Side-chain replacements in a minibinder against a Nocardia MarR regulator

The target is a MarR family winged helix-turn-helix transcriptional regulator from an unclassified Nocardia, and the sequence used may be one domain of it. Its site is a largely helical surface with adjoining loops, where aromatic and aliphatic side chains lie among polar and charged ones.

Target sequence: MTDRETQEPTLDSDPIEFVRRNWERTGQRRPEQFAAAVSILRLHELVSAEFIRVLRPFGLNRTAYHVLSALLMSDDNTRPLGQLGKALMVHPATLTLVVDQLEKRNLLHRSPHPTSRRTTLAILTPAGIRMVTEASAALADANFGLASTTDETARRLNDSLRRVRKPLGDAVE

Starting design, a 78-residue minibinder: SELDRAFDEFLESIKKGRLKNQKELVRAFNTFFNAFPKALDKAHDPDESSRAFDAFLTAFNAFIKQLAKFRQREARSQ

Computed backbone of the complex, before any changes:
């Protein structure tokens, strides 16, 4: 009776701890890693939904925002398209569609590289600079989808994620 | 498969409003969850493992969504 009762999972306030206990109780290995993976996947969904919500009034999807943001942080607000695609881990076809839409809106333009005909540069316009600056401020007001996470908590999270990213080969670009 | 039947039964119970409270929701999810590790153990290739994990995530997301509804209803009645 007691053993049967301790084998049935109860739900506390945290559904992820609930599934961690279920995973462990069924004899499965690495319950902490299982719970961490589930946590990351759920946080990705929650953060992504918040980015979508915040960016919608700007007419930007997440890829479009990241293109504009990468250009804003680049020297002379300019970057080769091939470098953008690699840095953002975006398929070339997807990048082309997004860049076409941003250029149509006069948020960036494309120009041939001065010394290489095979290289196309993406360049922010003044309107693009204003757009990404305002969108970035709105995302910051929403704490980048991390709700009321403090600076300290975010720093500790980033440190922990770096420890996982490093053996996965995600420490350098 | 056992996982497919358990998955369908769990989602159907939520859709049809058969679960009255948090305790019934937890019990229904535990019944589904019993099939999930078994499906992972029986998987022969990465595609089967991926599909089993996707079913788990879908069921878990539905579970959390329904749990929030029950907790919200309880909060309003106070």

The structures and the changes in binding are all computed from predicted interfaces, not measured. The binder meets the site with its second and third helices. Each round makes replacements in the incumbent, the best design so far, and is judged against it.

Round 1 makes Phe53Trp and Leu57Met in helix 3, and the variant is predicted to bind better. Both original side chains touch only target Leu41. The tryptophan also reaches target Phe34 and Val38, and the methionine adds target Val38 and Arg42. A broader ring and a flexible chain plausibly cover this hydrophobic patch more fully, though their contributions cannot be separated. Both are carried forward.

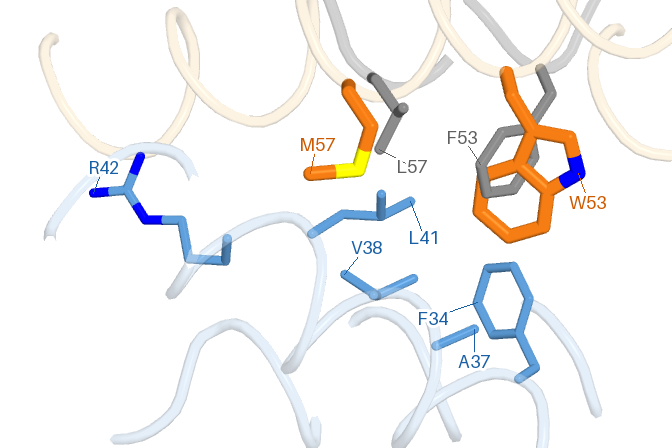
Phe53Trp and Leu57Met beside target Phe34, Val38, Leu41 and Arg42, with old side chains gray, new ones orange and target residues blue. Only one of the repeated predictions is pictured each time, with dashes for its possible hydrogen bonds; the description keeps to bonds found in a majority of the models.

In round 2, Asp41Ser and Phe56Tyr sharply lower predicted binding. Binder position 41 gives up only a marginal contact with target Gln28. Binder Phe56 lies against target Val19, Phe34 and Val38, whereas tyrosine keeps only the aromatic partner. Its hydroxyl probably fits poorly in this nonpolar setting. The incumbent stays.

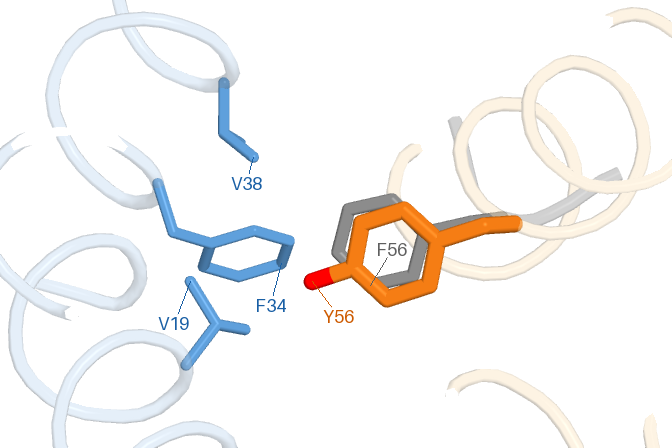
Phe56Tyr with target Val19, Phe34 and Val38.

Round 3 pairs Asn34Asp with Ser50Asp and likely ties with the incumbent on computed binding. At binder position 34, in helix 2, a hydrogen bond to target Arg25 becomes a salt bridge, while position 50 has no lasting contact in either form. The cost of shedding water may offset the new charge pairing. Neither replacement is kept.

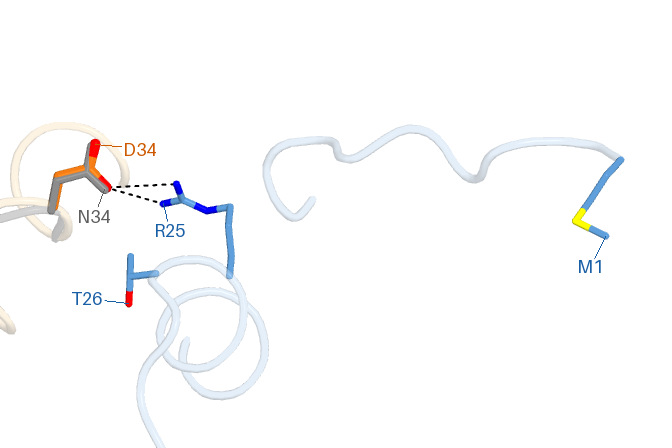
Asn34Asp near target Arg25 and Thr26.

The round 4 variant, Asn30His with Met57Phe, may well bind far less tightly than the incumbent, according to the prediction. Histidine keeps the hydrogen bond to target Asn22 and adds one to target Arg25, but leaves target Phe18. Phenylalanine loses target Arg42, and neighbouring binder Trp53 loses target Val38 and Leu41, which suggests crowding between the rings. The pair is discarded.

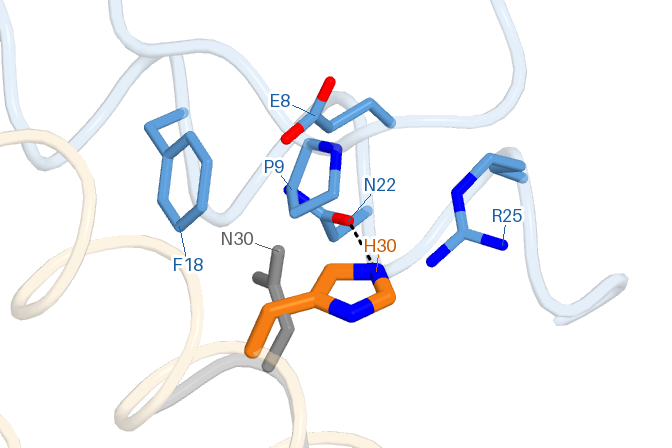
Asn30His among target Pro9, Phe18, Asn22 and Arg25.

After Met57Val and Asn61Glu in round 5, predicted binding appears greatly reduced. The short valine retains target Leu41 but no longer reaches target Val38 or Arg42. Glutamate gives up the hydrogen bond to that arginine and puts a negative charge near target Glu45. Lost packing and repulsion may both contribute, and the incumbent stands.

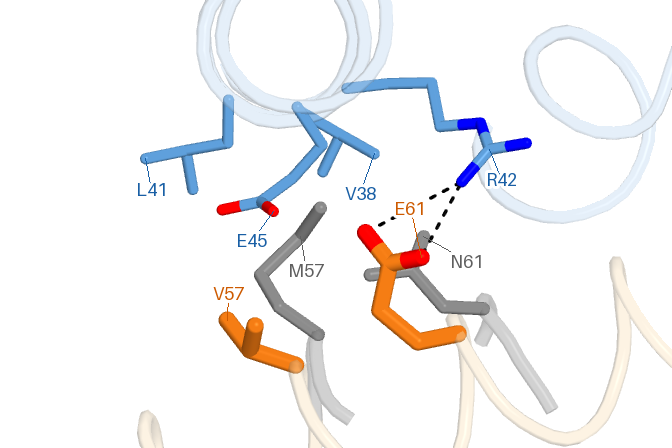
Met57Val and Asn61Glu facing target Val38, Leu41, Arg42 and Glu45.

For the Leu40Ile and Leu67Ala variant of round 6, the modelled interface binds about the same. Isoleucine loses contact with target Trp23, and alanine only grazes target Leu11. The contacts of these two binder leucines therefore seem dispensable, but the variant is not adopted.

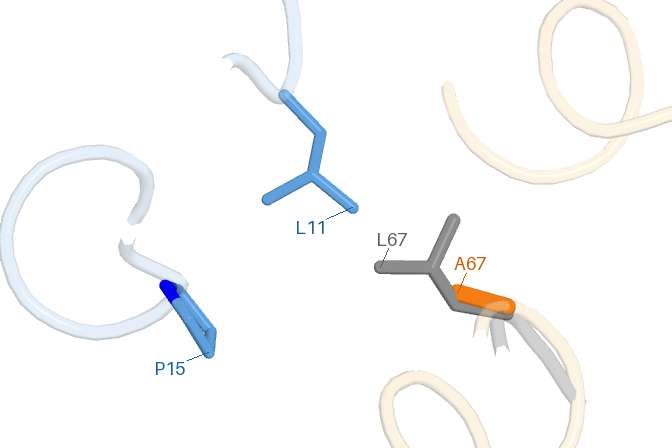
Leu67Ala beside target Leu11 and Pro15.

In round 7, Phe33Ile and Met57Asn lower computed binding by a wide margin. Binder Phe33, in helix 2, spans target Val19, Asn22, Trp23, Thr26 and Phe34, of which isoleucine retains only Trp23. The polar asparagine scarcely reaches target Leu41. Both helices thus lose nonpolar contact, a likely cause of the drop, and neither replacement is kept.

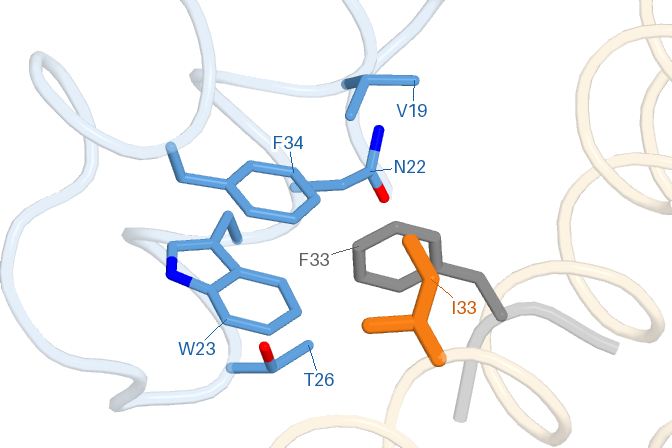
Phe33Ile with target Val19, Asn22, Trp23, Thr26 and Phe34.

Round 8 brings Thr31Val and Phe36Trp, which likely lose to the incumbent on predicted binding. Binder position 31 has no steady contact either way, and tryptophan meets target Trp23 and Phe34 just as phenylalanine does. Elsewhere, binder Asn34, Leu40 and Met57 lose target Arg25, Trp23 and Val38, respectively, so the larger ring may disturb the surrounding fit. The incumbent remains.

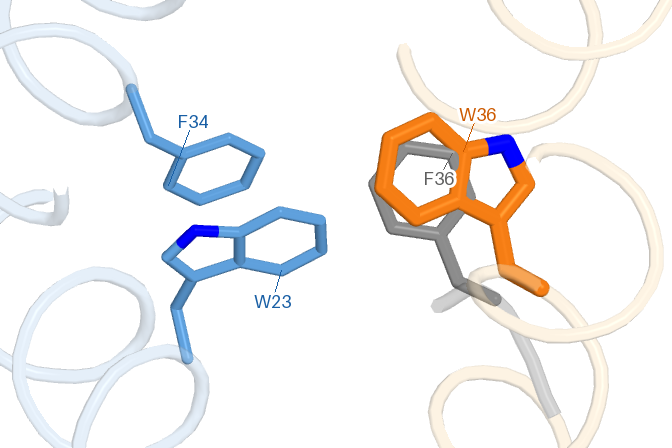
Phe36Trp against target Trp23 and Phe34.

With Trp53Gln and Leu67Trp, the round 9 variant may well bind less tightly than the incumbent, as modelled. Glutamine leaves the patch formed by target Phe34, Val38 and Leu41. The new tryptophan adds target Ser13 and Pro15, while binder Arg71 loses its hydrogen bond to the backbone of target Asp12. Extra contact near the loop apparently cannot make up for these losses, and the pair is dropped.

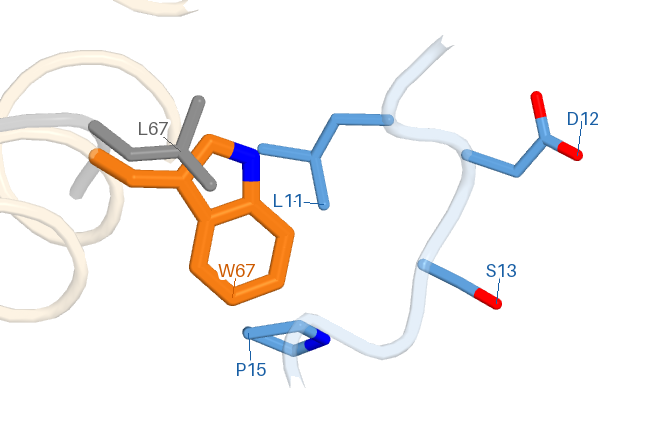
Leu67Trp alongside target Leu11, Asp12, Ser13 and Pro15.

After Asn34Asp and Pro37Val in round 10, expected binding is tentatively unchanged. Aspartate again pairs with target Arg25, and valine adds target Thr26 to the proline's contacts with target Trp23 and Gln28. Binder Asp41 gains a hydrogen bond to that glutamine, while binder Met57 loses target Val38. The added contacts bring no evident net benefit, and the incumbent is retained.

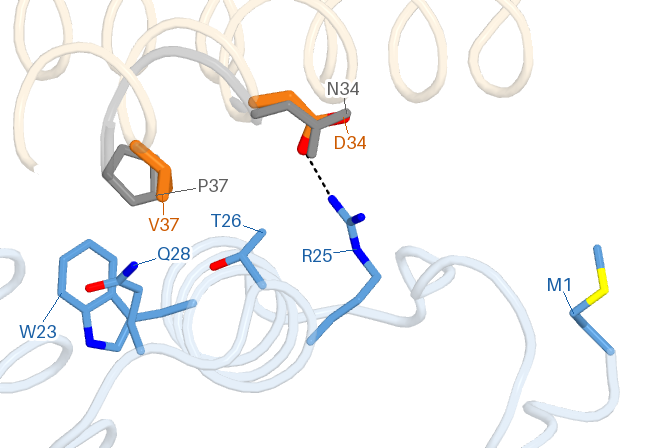
Pro37Val and Asn34Asp with target Trp23, Arg25, Thr26 and Gln28.

For the Val26Leu and Phe56Arg variant of round 11, binding is predicted to be far worse. No reliable pose emerges, so the new contacts are unknown. In the incumbent, binder Val26 rests on target Leu11 and Phe18, and binder Phe56 has wholly nonpolar partners. Burying a charge among them is probably costly, although the leucine may also contribute. Both are rejected.

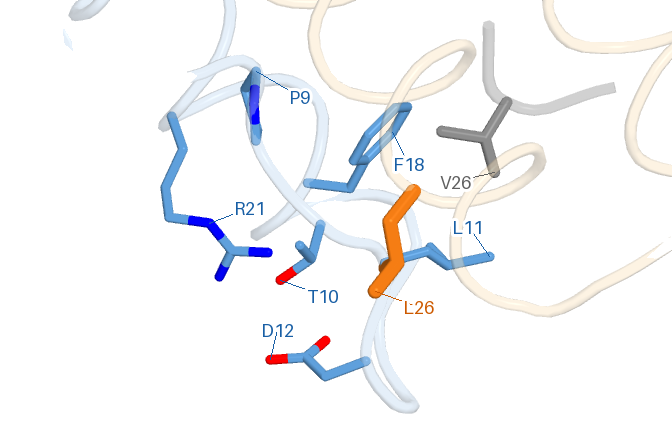
Val26Leu, with the variant laid onto the incumbent's pose, near target Leu11, Phe18 and Arg21.

In round 12, Phe36Val and Phe60Ile steeply lower modelled binding. Valine loses target Phe34 and only brushes target Trp23. Isoleucine keeps target Val19 and Val38 but falls short of target Pro15 and Ile16. Smaller branched side chains seem unable to fill the space these rings occupy, and the incumbent stays.

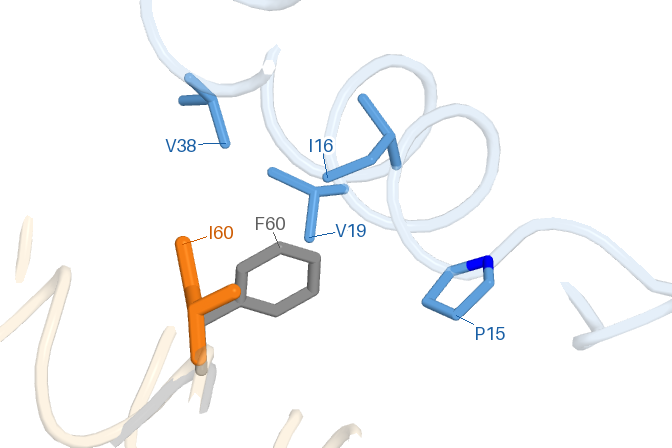
Phe60Ile among target Pro15, Ile16, Val19 and Val38.

Round 13 combines Gln22Phe with Phe56Glu and likely loses heavily on predicted binding. The binder cannot be placed with confidence, so any explanation rests on the old contacts. Binder Gln22 only skims target Leu11, which makes a carboxylate in the hydrophobic surroundings of binder position 56 the likelier cause. Neither replacement is kept.

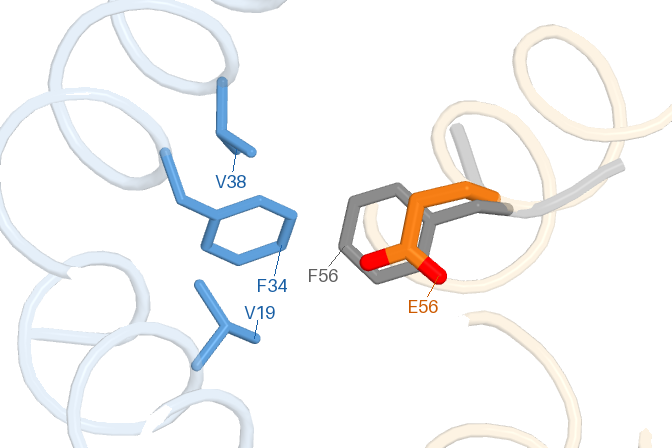
Phe56Glu, with the variant laid onto the incumbent's pose, beside target Val19, Phe34 and Val38.

The round 14 variant, Gln22Trp with Asn61Arg, may well bind more tightly than the incumbent, by the prediction. In helix 2, tryptophan lies against target loop residues Thr10 and Leu11, where glutamine makes little contact. In helix 3, arginine trades a hydrogen bond with target Arg42 for packing and a salt bridge with target Glu45. Either could account for the gain, which comes despite some lost contact at binder Val26, Phe29 and Met57. This variant becomes the incumbent.

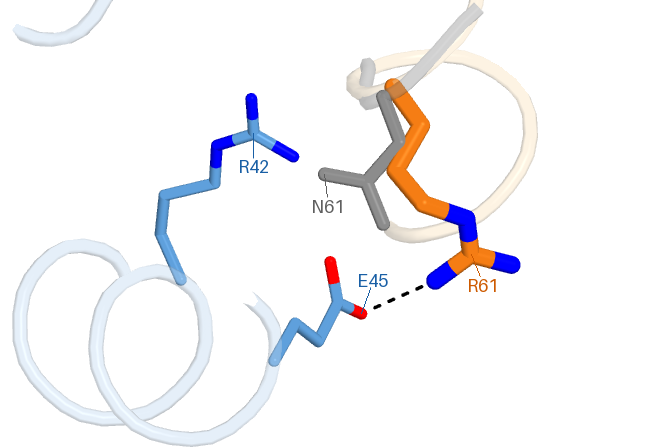
Asn61Arg with target Arg42 and Glu45.

After Asn34Asp and Leu67Ile in round 15, computed binding appears unchanged. The salt bridge to target Arg25 forms again, and isoleucine settles against target Leu11, which leucine only grazes. Binder Trp22 also gains a hydrogen bond to the backbone of target Pro9. These contacts do not explain the tie, and the variant is set aside.

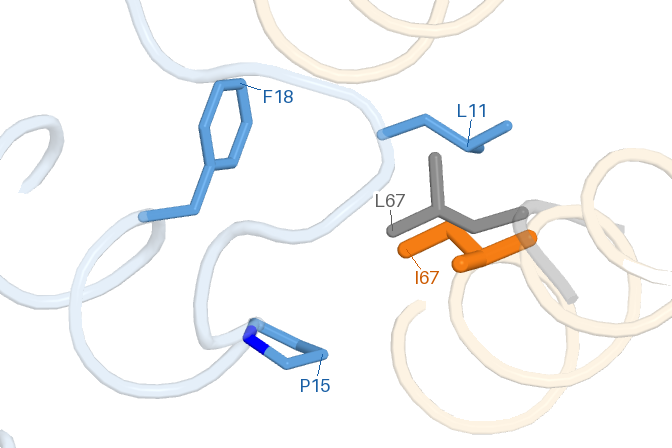
Leu67Ile near target Leu11, Pro15 and Phe18.

For the Asn34Asp and Asp41Asn variant of round 16, the interface is predicted to bind much as before. Aspartate once more turns the hydrogen bond with target Arg25 into a salt bridge, and asparagine makes only glancing contact with target Gln28. This polar edge seems indifferent to the changes in charge, and the incumbent stands.

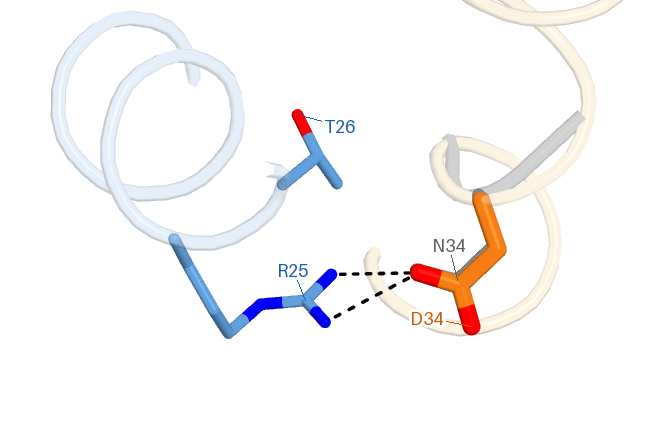
Asn34Asp beside target Arg25 and Thr26.

In round 17, Phe29His and Leu67Ile keep predicted binding steady. Histidine touches target Phe18 in place of target Val19, isoleucine meets target Leu11 and Pro15, and binder Trp22 adds target Pro9 and Phe18. The contacts seem to be redistributed without net gain, and neither replacement is adopted.

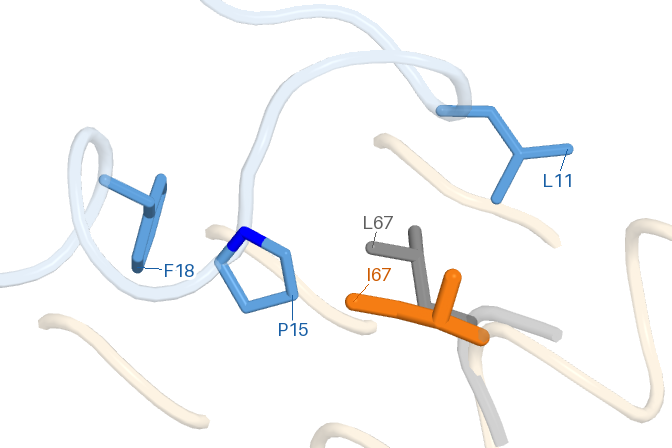
Leu67Ile with target Leu11, Pro15 and Phe18.

The best design overall comes from round 14 and carries Gln22Trp, Phe53Trp, Leu57Met and Asn61Arg. It is predicted to bind better than the starting design, and its interface is modelled with confidence.

Final sequence: SELDRAFDEFLESIKKGRLKNWKELVRAFNTFFNAFPKALDKAHDPDESSRAWDAFMTAFRAFIKQLAKFRQREARSQ

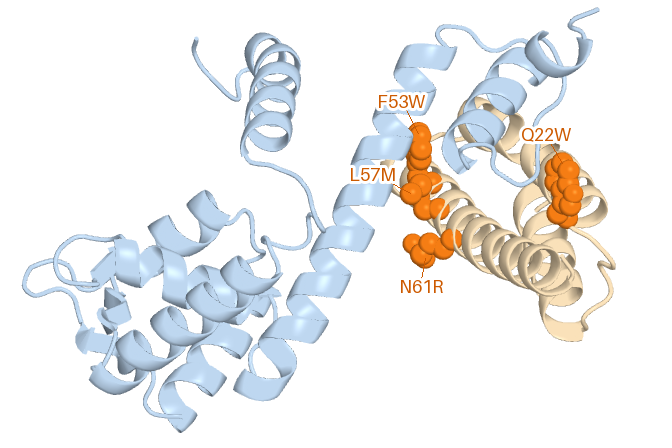
The final complex, with the target pale blue, the binder pale orange, and Gln22Trp, Phe53Trp, Leu57Met and Asn61Arg as orange spheres.

The predictions favor a broad aromatic face on the binder, although every preference is inferred from paired replacements. On helix 2, Phe33 and Phe36 cover target Trp23 and Phe34. On helix 3, Trp53, Phe56 and Phe60 cover the hydrophobic surface around target Val19, Phe34, Val38 and Leu41, with the long, flexible Met57 beside them. Toward the edges, the favored design has a large ring at binder position 22 against the target loop and a positive side chain at position 61 opposite target Glu45. The replacements tried at binder positions 29, 34, 37 and 40 make little predicted difference, as do aliphatic ones at 67.

The predictions disfavor a hydroxyl or a charge at binder position 56, smaller side chains at 33, 36, 53 and 60, a bulkier ring at 36, a short or aromatic residue at 57, and a negative charge facing target Glu45.